# Shaping a nanobody against Leptospira FlgN

Target, the FlgN protein from Leptospira: MKQEEWLGQLTKLFQDEIGLYTDVLELETQKSIAVVQADGKSLEAITKKTYELLVMAAEIERVRMKSIEDVYRSKNFAFPETGTITLSDFLNRLDRDSNFKLKEYGSSLKSVLHRLKEKLNPMKN

Starting binder, a nanobody (VHH): QVQLAESGGGLVQPGGSLRLSCSASGGSSEFQLMGWYRQAPGKQRELVASIFIPLDPGTNYADSVKGRFTISRDNVEKRVYLEMNNLKPEDTAVYYCNAFEGRRRYWGQGTQVTVSS

In silico complex, binder last:
Amino acid sequence: MKQEEWLGQLTKLFQDEIGLYTDVLELETQKSIAVVQADGKSLEAITKKTYELLVMAAEIERVRMKSIEDVYRSKNFAFPETGTITLSDFLNRLDRDSNFKLKEYGSSLKSVLHRLKEKLNPMKN
Amino acid sequence: QVQLAESGGGLVQPGGSLRLSCSASGGSSEFQLMGWYRQAPGKQRELVASIFIPLDPGTNYADSVKGRFTISRDNVEKRVYLEMNNLKPEDTAVYYCNAFEGRRRYWGQGTQVTVSS
Repeated sequence: MKQEEWLGQLTKLFQDEIGLYTDVLELETQKSIAVVQADGKSLEAITKKTYELLVMAAEIERVRMKSIEDVYRSKNFAFPETGTITLSDFLNRLDRDSNFKLKEYGSSLKSVLHRLKEKLNPMKN
Repeated sequence: QVQLAESGGGLVQPGGSLRLSCSASGGSSEFQLMGWYRQAPGKQRELVASIFIPLDPGTNYADSVKGRFTISRDNVEKRVYLEMNNLKPEDTAVYYCNAFEGRRRYWGQGTQVTVSS
């Protein structure tokens, strides 16, 4: 895989993943409204849609992780002994131009995941 | 508007085989991630297999179907196949084609697969 092809592909994967989680956050807002209004029909529909979006987001995440592994192989980066590549480790290994292009998506993904975890587990704050 | 259509479902005996097909029509959209999901009675929809076309291999499978199912794509058209072999009663479900583009997700209407003696 040539450098520019993998960069464009990862960009699309990050954008899709961020978008899916952003859609889930919007649905969680709609769920709160449905609860206040005692609208069980809307709540049921929102809950089903939320589950579907989360399943799809998990698939995009798996593809993104596999794509990052392919970049490690093509660039001959040493794999971590744990077998898990963190996003920060990946970004820190990239050349300056690639890092600059992906850095904002990495930050946006971390932000949306943090917001989602807080909505799903409010007791842990 | 993009439309997905599934075909190839049916009734088959345990150990049998089926090949599902999914075609995309409408719009000018190009999909790079497509897949198959299934929903059994009383259960939530689950991923069966997906293919991310730019990677090689770009396929992913649920553990329960690895080694039995194969997802593939027509190189020329927006069409995806699911070859299902050694089918088991547990594979009985409505199978849905799925495609992603940007933040938009598209689903087909589903095709019934029934594995019964």

The site is mostly helical, spanning target Glu5 to Asp23 and Val55 to Asp70, along with Met1. Numbering is sequential along each chain, rather than following an antibody scheme. All structures and outcomes here are a model's predictions, plausible but not checked by experiment.

Each trial mutates the template, meaning the best binder so far. The starting template has no reliably modelled position on the target.

## The binding loops

Problem 1. Binder Ser50, in CDR2, has no assignable contacts. What does Ser50Lys do?

Solution. The modelled interface deteriorates. The binder remains unplaced, so contacts offer no explanation.

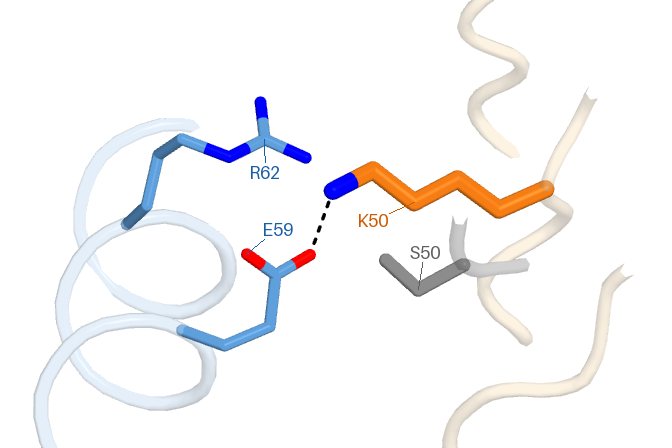
Ser50Lys with target Glu59 and Arg62; in close-ups the old side chain is gray, the new one orange and target residues blue. Throughout, dashed lines are the polar contacts of just the one model drawn; a bond that most other predictions lack is treated as absent in the text.

Problem 2. Binder Gly102, in CDR3, also has no known partner. How does Gly102Lys fare?

Solution. It is predicted to destabilize the complex and is dropped. Again, there is no dependable pose to interpret.

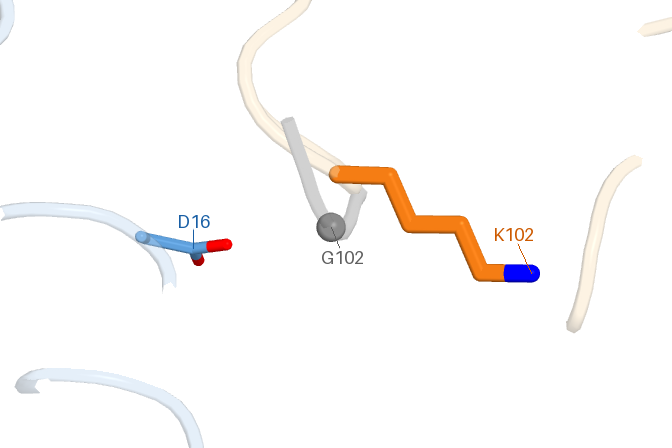
Gly102Lys with target Asp16.

Problem 3. In the same unplaced template, what follows from Phe100Ile in CDR3?

Solution. The modelled interface improves, and Ile100 is kept. A pose emerges with Ile100 against target Met56 and Glu59. A compact, branched hydrocarbon probably fits this helical surface better than a broad ring.

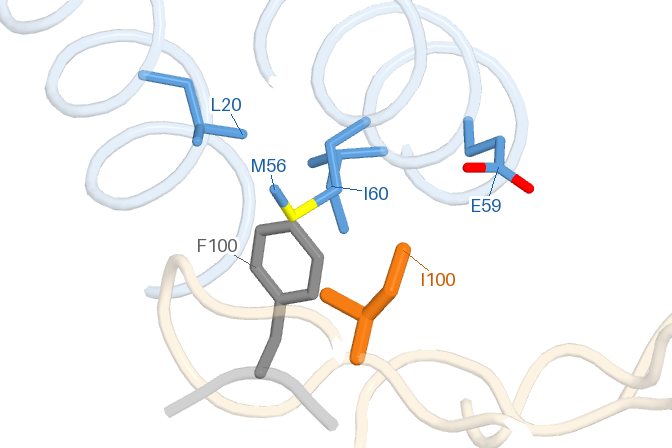
Phe100Ile with target Leu20, Met56, Glu59 and Ile60.

Problem 4. Binder Leu33, in CDR1, grazes target Glu59 and Val63. What does Leu33His do?

Solution. The modelled interface deteriorates sharply, and the binder loses its defined position. A polar ring may be poorly suited to the space beside nonpolar Val63.

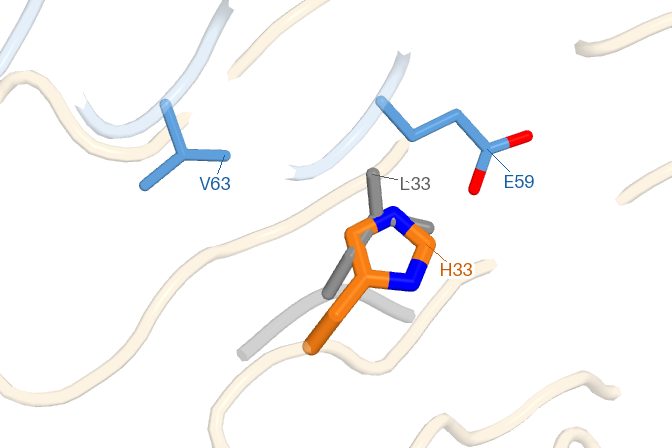
Leu33His with target Glu59 and Val63.

Problem 5. Binder Pro54, in CDR2, rests on target Gln9 and Val63, and Ile100 on Met56 and Glu59. What comes of Pro54Ala with Ile100Thr?

Solution. The pair is predicted to destabilize the complex greatly, leaving no reliable pose. Threonine retains isoleucine's branching but offers less nonpolar surface. That may matter, though its effect cannot be separated from alanine's.

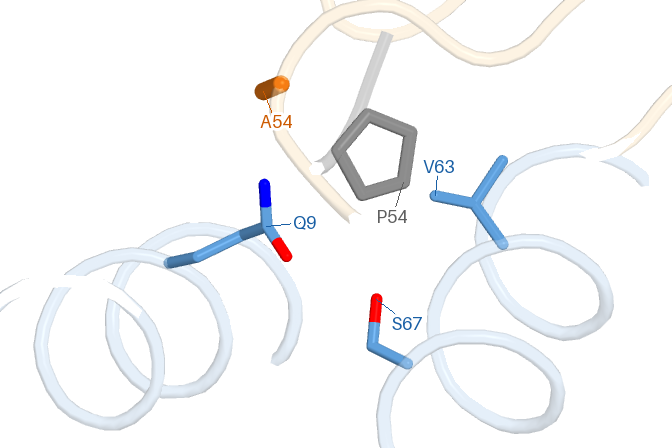
Pro54Ala, laid onto the template's pose, with target Gln9, Val63 and Ser67.

## The flanks of the site

Problem 6. Binder Gly58, in CDR2, brushes target Lys66, while Gly102 brushes Lys12 and Asp16. How do Gly58Tyr and Gly102Ser fare together?

Solution. The modelled interface improves, and both enter the template. Tyr58 lies against target Val63 and Lys66, while Ser102 has no consistent partner. The pose shifts: binder Phe31 gains target Gly8, Gln9 and Lys12; binder Gln32 loses Ile60 and its hydrogen bond to Asp16; and binder Phe52 leaves Lys66. The new ring plausibly covers surface that glycine cannot, but neither mutation is tested alone.

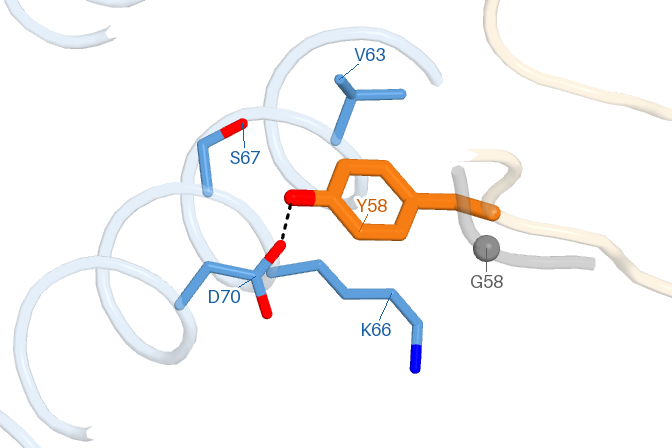
Gly58Tyr with target Val63, Lys66, Ser67 and Asp70.

Problem 7. Binder Phe31, in CDR1, contacts target Gly8, Gln9 and Lys12, while binder Asp56, in CDR2, skims Asp70. What do Phe31Gln and Asp56Tyr do?

Solution. Together they are predicted to stabilize the complex, and both are kept. Gln31 holds on to target Gln9 and Lys12, Tyr56 still only skims Asp70, and binder Pro54 settles against Gln9. Glutamine may suit its polar neighbours, and removing Asp56 may relieve repulsion between like charges.

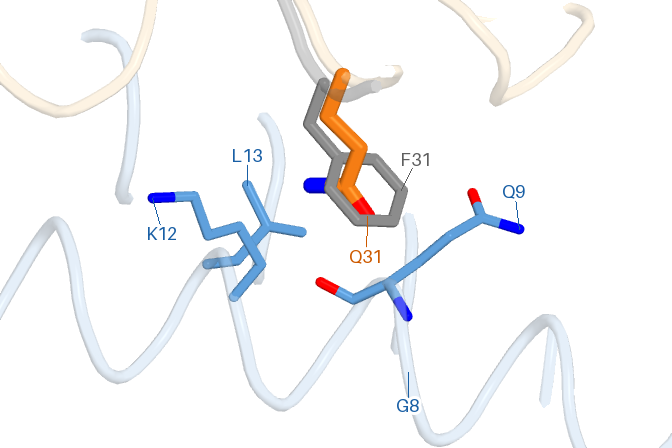
Phe31Gln with target Gly8, Gln9, Lys12 and Leu13.

Problem 8. Binder Gln32, in CDR1, now lacks a steady partner, and Tyr56 lightly meets target Asp70. What follows from Gln32Leu with Tyr56Ser?

Solution. The modelled interface improves, and both carry forward. Leu32 finds no steady partner either, but Ser56 hydrogen-bonds to target Ser67. Binder Pro57 gains target Lys66 and Asp70, and binder Tyr58 hydrogen-bonds to Arg62, although Pro54 leaves Gln9. A small residue at 56 may let CDR2 sit closer, though Leu32 could also contribute.

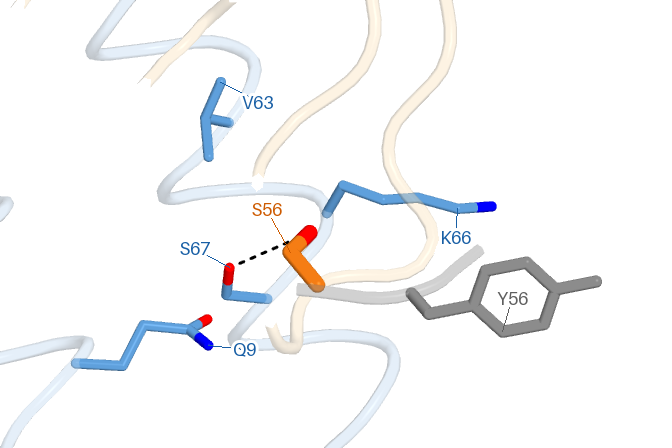
Tyr56Ser, with the old binder laid onto the new pose, beside target Gln9, Val63, Lys66 and Ser67.

## The middle of the site

Problem 9. Binder Leu33 packs against target Glu59 and Val63, and binder Phe52, in CDR2, against Gln9, Leu13 and Val63. How do Leu33Val and Phe52Tyr fare?

Solution. A large destabilization is predicted. Val33 reaches target Glu59 but not Val63, while Tyr52 keeps the old ring's partners. Binder Leu55 gains target Gln9, but Gln31 loses Gln9 and Lys12, and Ser56 its bond to Ser67. Valine may be too short, or the added hydroxyl unwelcome near Leu13.

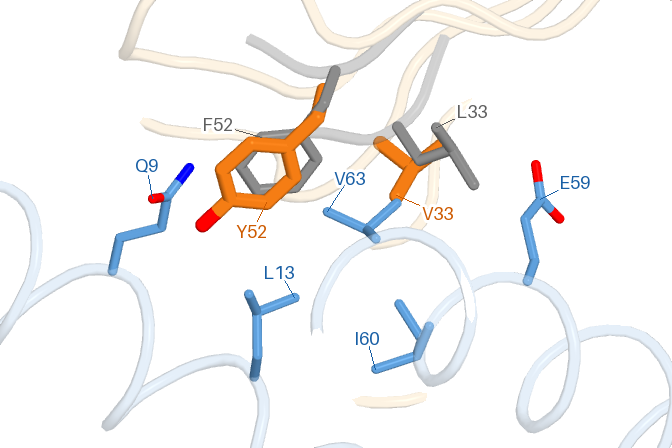
Phe52Tyr and Leu33Val with target Gln9, Leu13, Glu59, Ile60 and Val63.

Problem 10. Binder Phe52 covers target Gln9, Leu13 and Val63, and Ile100 covers Met56 and Glu59. What do Phe52Met and Ile100Lys do?

Solution. The modelled interface deteriorates severely, with no trustworthy pose remaining. Although target Glu59 is acidic, a charge may be costly beside Met56. Flexible methionine may also replace the ring poorly.

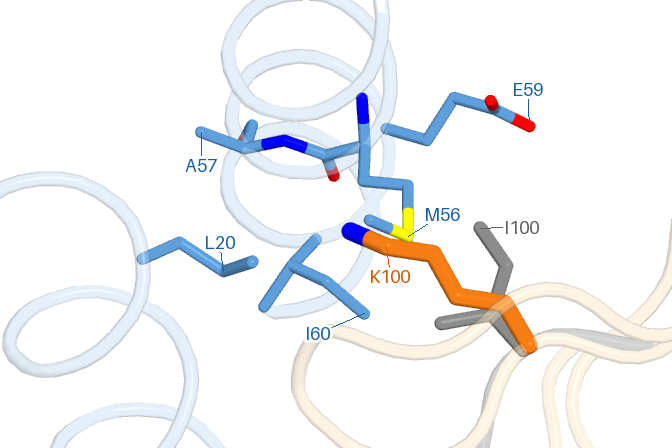
Ile100Lys, laid onto the template's pose, with target Leu20, Met56, Glu59 and Ile60.

Problem 11. Binder Gln31 lies on target Gln9 and Lys12, and Ile100 on Met56 and Glu59. What comes of Gln31Leu with Ile100Tyr?

Solution. The pair is predicted to destabilize the complex strongly. Leu31 has no lasting contact, while Tyr100 hydrogen-bonds to target Asp16 and presses on Asp16, Met56 and Ile60. As the pose shifts, binder Tyr58 gains target Ser67 and Asp70, but binder Phe52 loses Leu13, Ser56 loses Ser67, and Pro57 loses Lys66. A bulky ring at 100 may displace the binder, echoing Phe100, though Leu31 may share the blame.

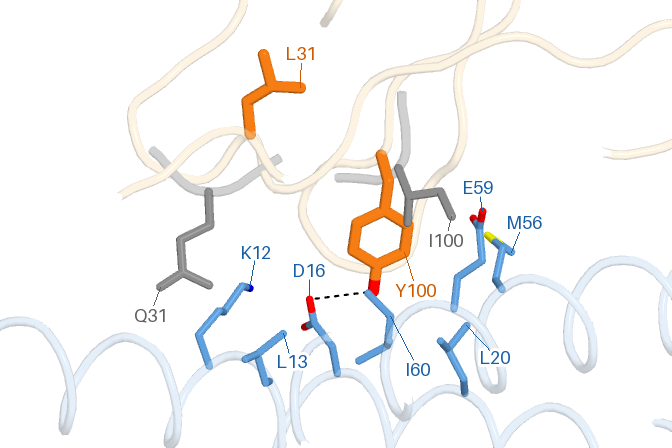
Ile100Tyr and Gln31Leu with target Lys12, Leu13, Asp16, Met56, Glu59 and Ile60.

## Around CDR2

Problem 12. Binder Ser56 hydrogen-bonds to target Ser67, near Asp70. What does Ser56Arg do?

Solution. The modelled interface deteriorates. Arg56 forms a salt bridge with target Asp70, but the Ser67 bond goes, and binder Pro57 lifts off Lys66 and Asp70. The charge pair probably does not repay the cost of accommodating a long side chain.

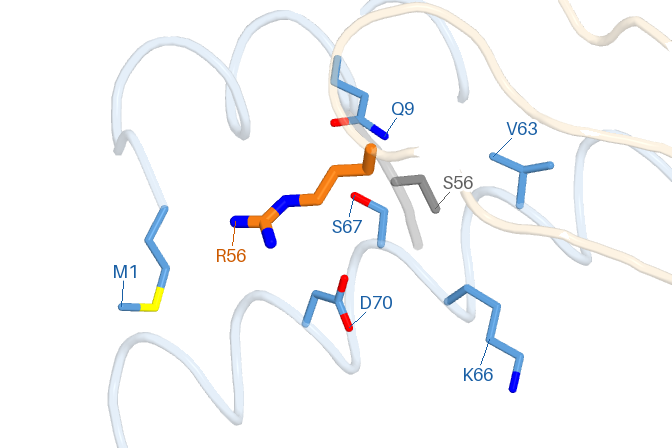
Ser56Arg with target Lys66, Ser67 and Asp70.

Problem 13. Binder Phe52 sits on target Gln9, Leu13 and Val63, and Pro57 on Lys66 and Asp70. How do Phe52Val and Pro57Phe fare?

Solution. Marked destabilization is predicted. Val52 retains only target Val63, and Phe57 merely grazes proline's partners. Binder Ser56 loses its Ser67 bond, while Leu55 gains target Gln9. Valine seems too small to span the two helical stretches, and replacing proline may reshape the loop.

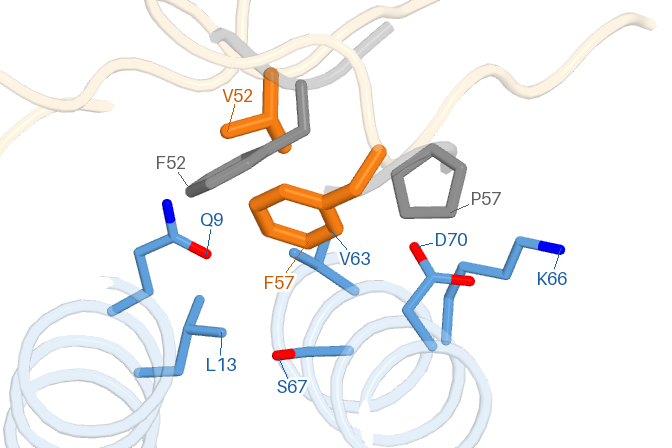
Pro57Phe and Phe52Val with target Gln9, Leu13, Val63, Lys66 and Asp70.

Problem 14. Binder Gln31 contacts target Gln9 and Lys12. Binder Tyr58 covers Arg62, Val63 and Lys66, hydrogen-bonding to Arg62. What do Gln31Pro and Tyr58Gln do?

Solution. The modelled interface deteriorates greatly. Pro31 has no steady contact. Gln58 keeps target Val63 and Lys66 and bonds to the Val63 backbone, but loses Arg62. Binder Leu32 gains target Leu13 and Ile60, and Pro54 gains Gln9, yet binder Leu33 loses Glu59, Phe52 loses Gln9, and Ser56 loses Ser67. Either a constrained CDR1 or the missing ring could be responsible.

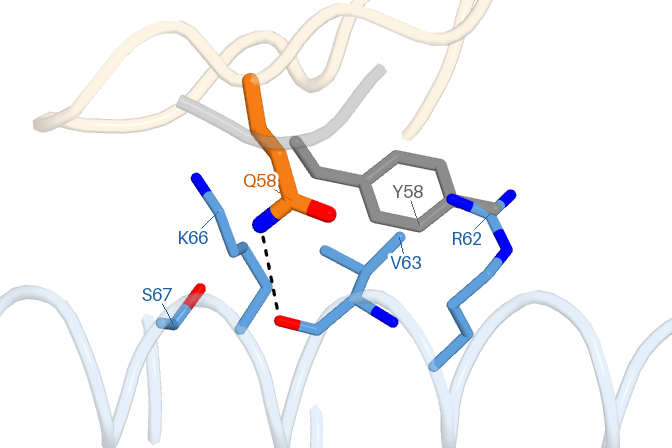
Tyr58Gln with target Arg62, Val63, Lys66 and Ser67.

Problem 15. Binder Pro54 now has no steady contact with the target. What follows from Pro54Gly?

Solution. It is predicted to stabilize the complex and is kept. Gly54 only brushes target Gln9, but binder Leu55 now packs against Trp6 and bonds through its backbone to Gln9, and binder Gln31 bonds to the Gln9 backbone. Binder Ser56 gives up target Ser67, and Pro57 leaves Lys66 and Asp70, so those contacts appear dispensable. Glycine's flexibility probably lets the loop resettle. The earlier Ala54 came with Thr100, so it is no clean comparison.

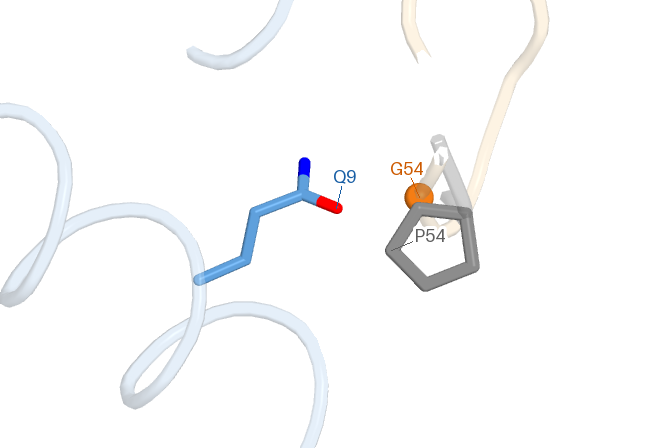
Pro54Gly with target Gln9.

## What FlgN wants from a binder

The best design overall: QVQLAESGGGLVQPGGSLRLSCSASGGSSEQLLMGWYRQAPGKQRELVASIFIGLSPYTNYADSVKGRFTISRDNVEKRVYLEMNNLKPEDTAVYYCNAIESRRRYWGQGTQVTVSS

It carries Phe31Gln, Gln32Leu, Pro54Gly, Asp56Ser, Gly58Tyr, Phe100Ile and Gly102Ser. Its modelled interface is confidently placed and far better than at the start.

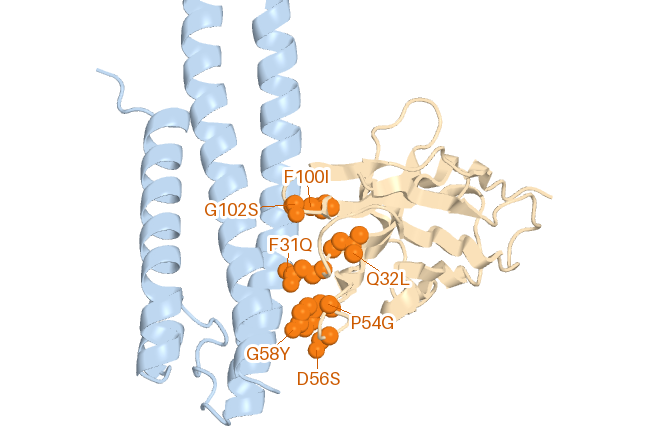
The final complex, with the target pale blue, the binder pale orange and side chains that differ from the start as orange spheres.

The predictions favor a closely fitted nonpolar centre: binder Leu33 on target Glu59 and Val63, Phe52 across Gln9, Leu13 and Val63, and Ile100 on Met56, Glu59 and Ile60. Single mutations support the choices at 33 and 100, while the case for Phe52 rests on paired changes.

Around this centre, they favor polar Gln31 by target Gln9 and Lys12, and flexible Gly54 beside Leu55, which covers target Met1, Glu5, Trp6 and Gln9. Small Ser56 and aromatic Tyr58 each hydrogen-bond to target Asp70, with the ring also lying along Val63, Lys66 and Ser67.

Binder Ser102 hydrogen-bonds to target Lys12. Among positions never varied, binder Tyr37 hydrogen-bonds to target Glu59, Asn60 rests on Arg62, and Arg103 and Arg105 form salt bridges with Asp23 and Glu59, respectively.

The predictions argue against polar or shortened side chains at the centre, large rings at 100, and arginine at 56. On this target, a new salt bridge or hydrogen bond seems to count for less than the fit of the whole loop.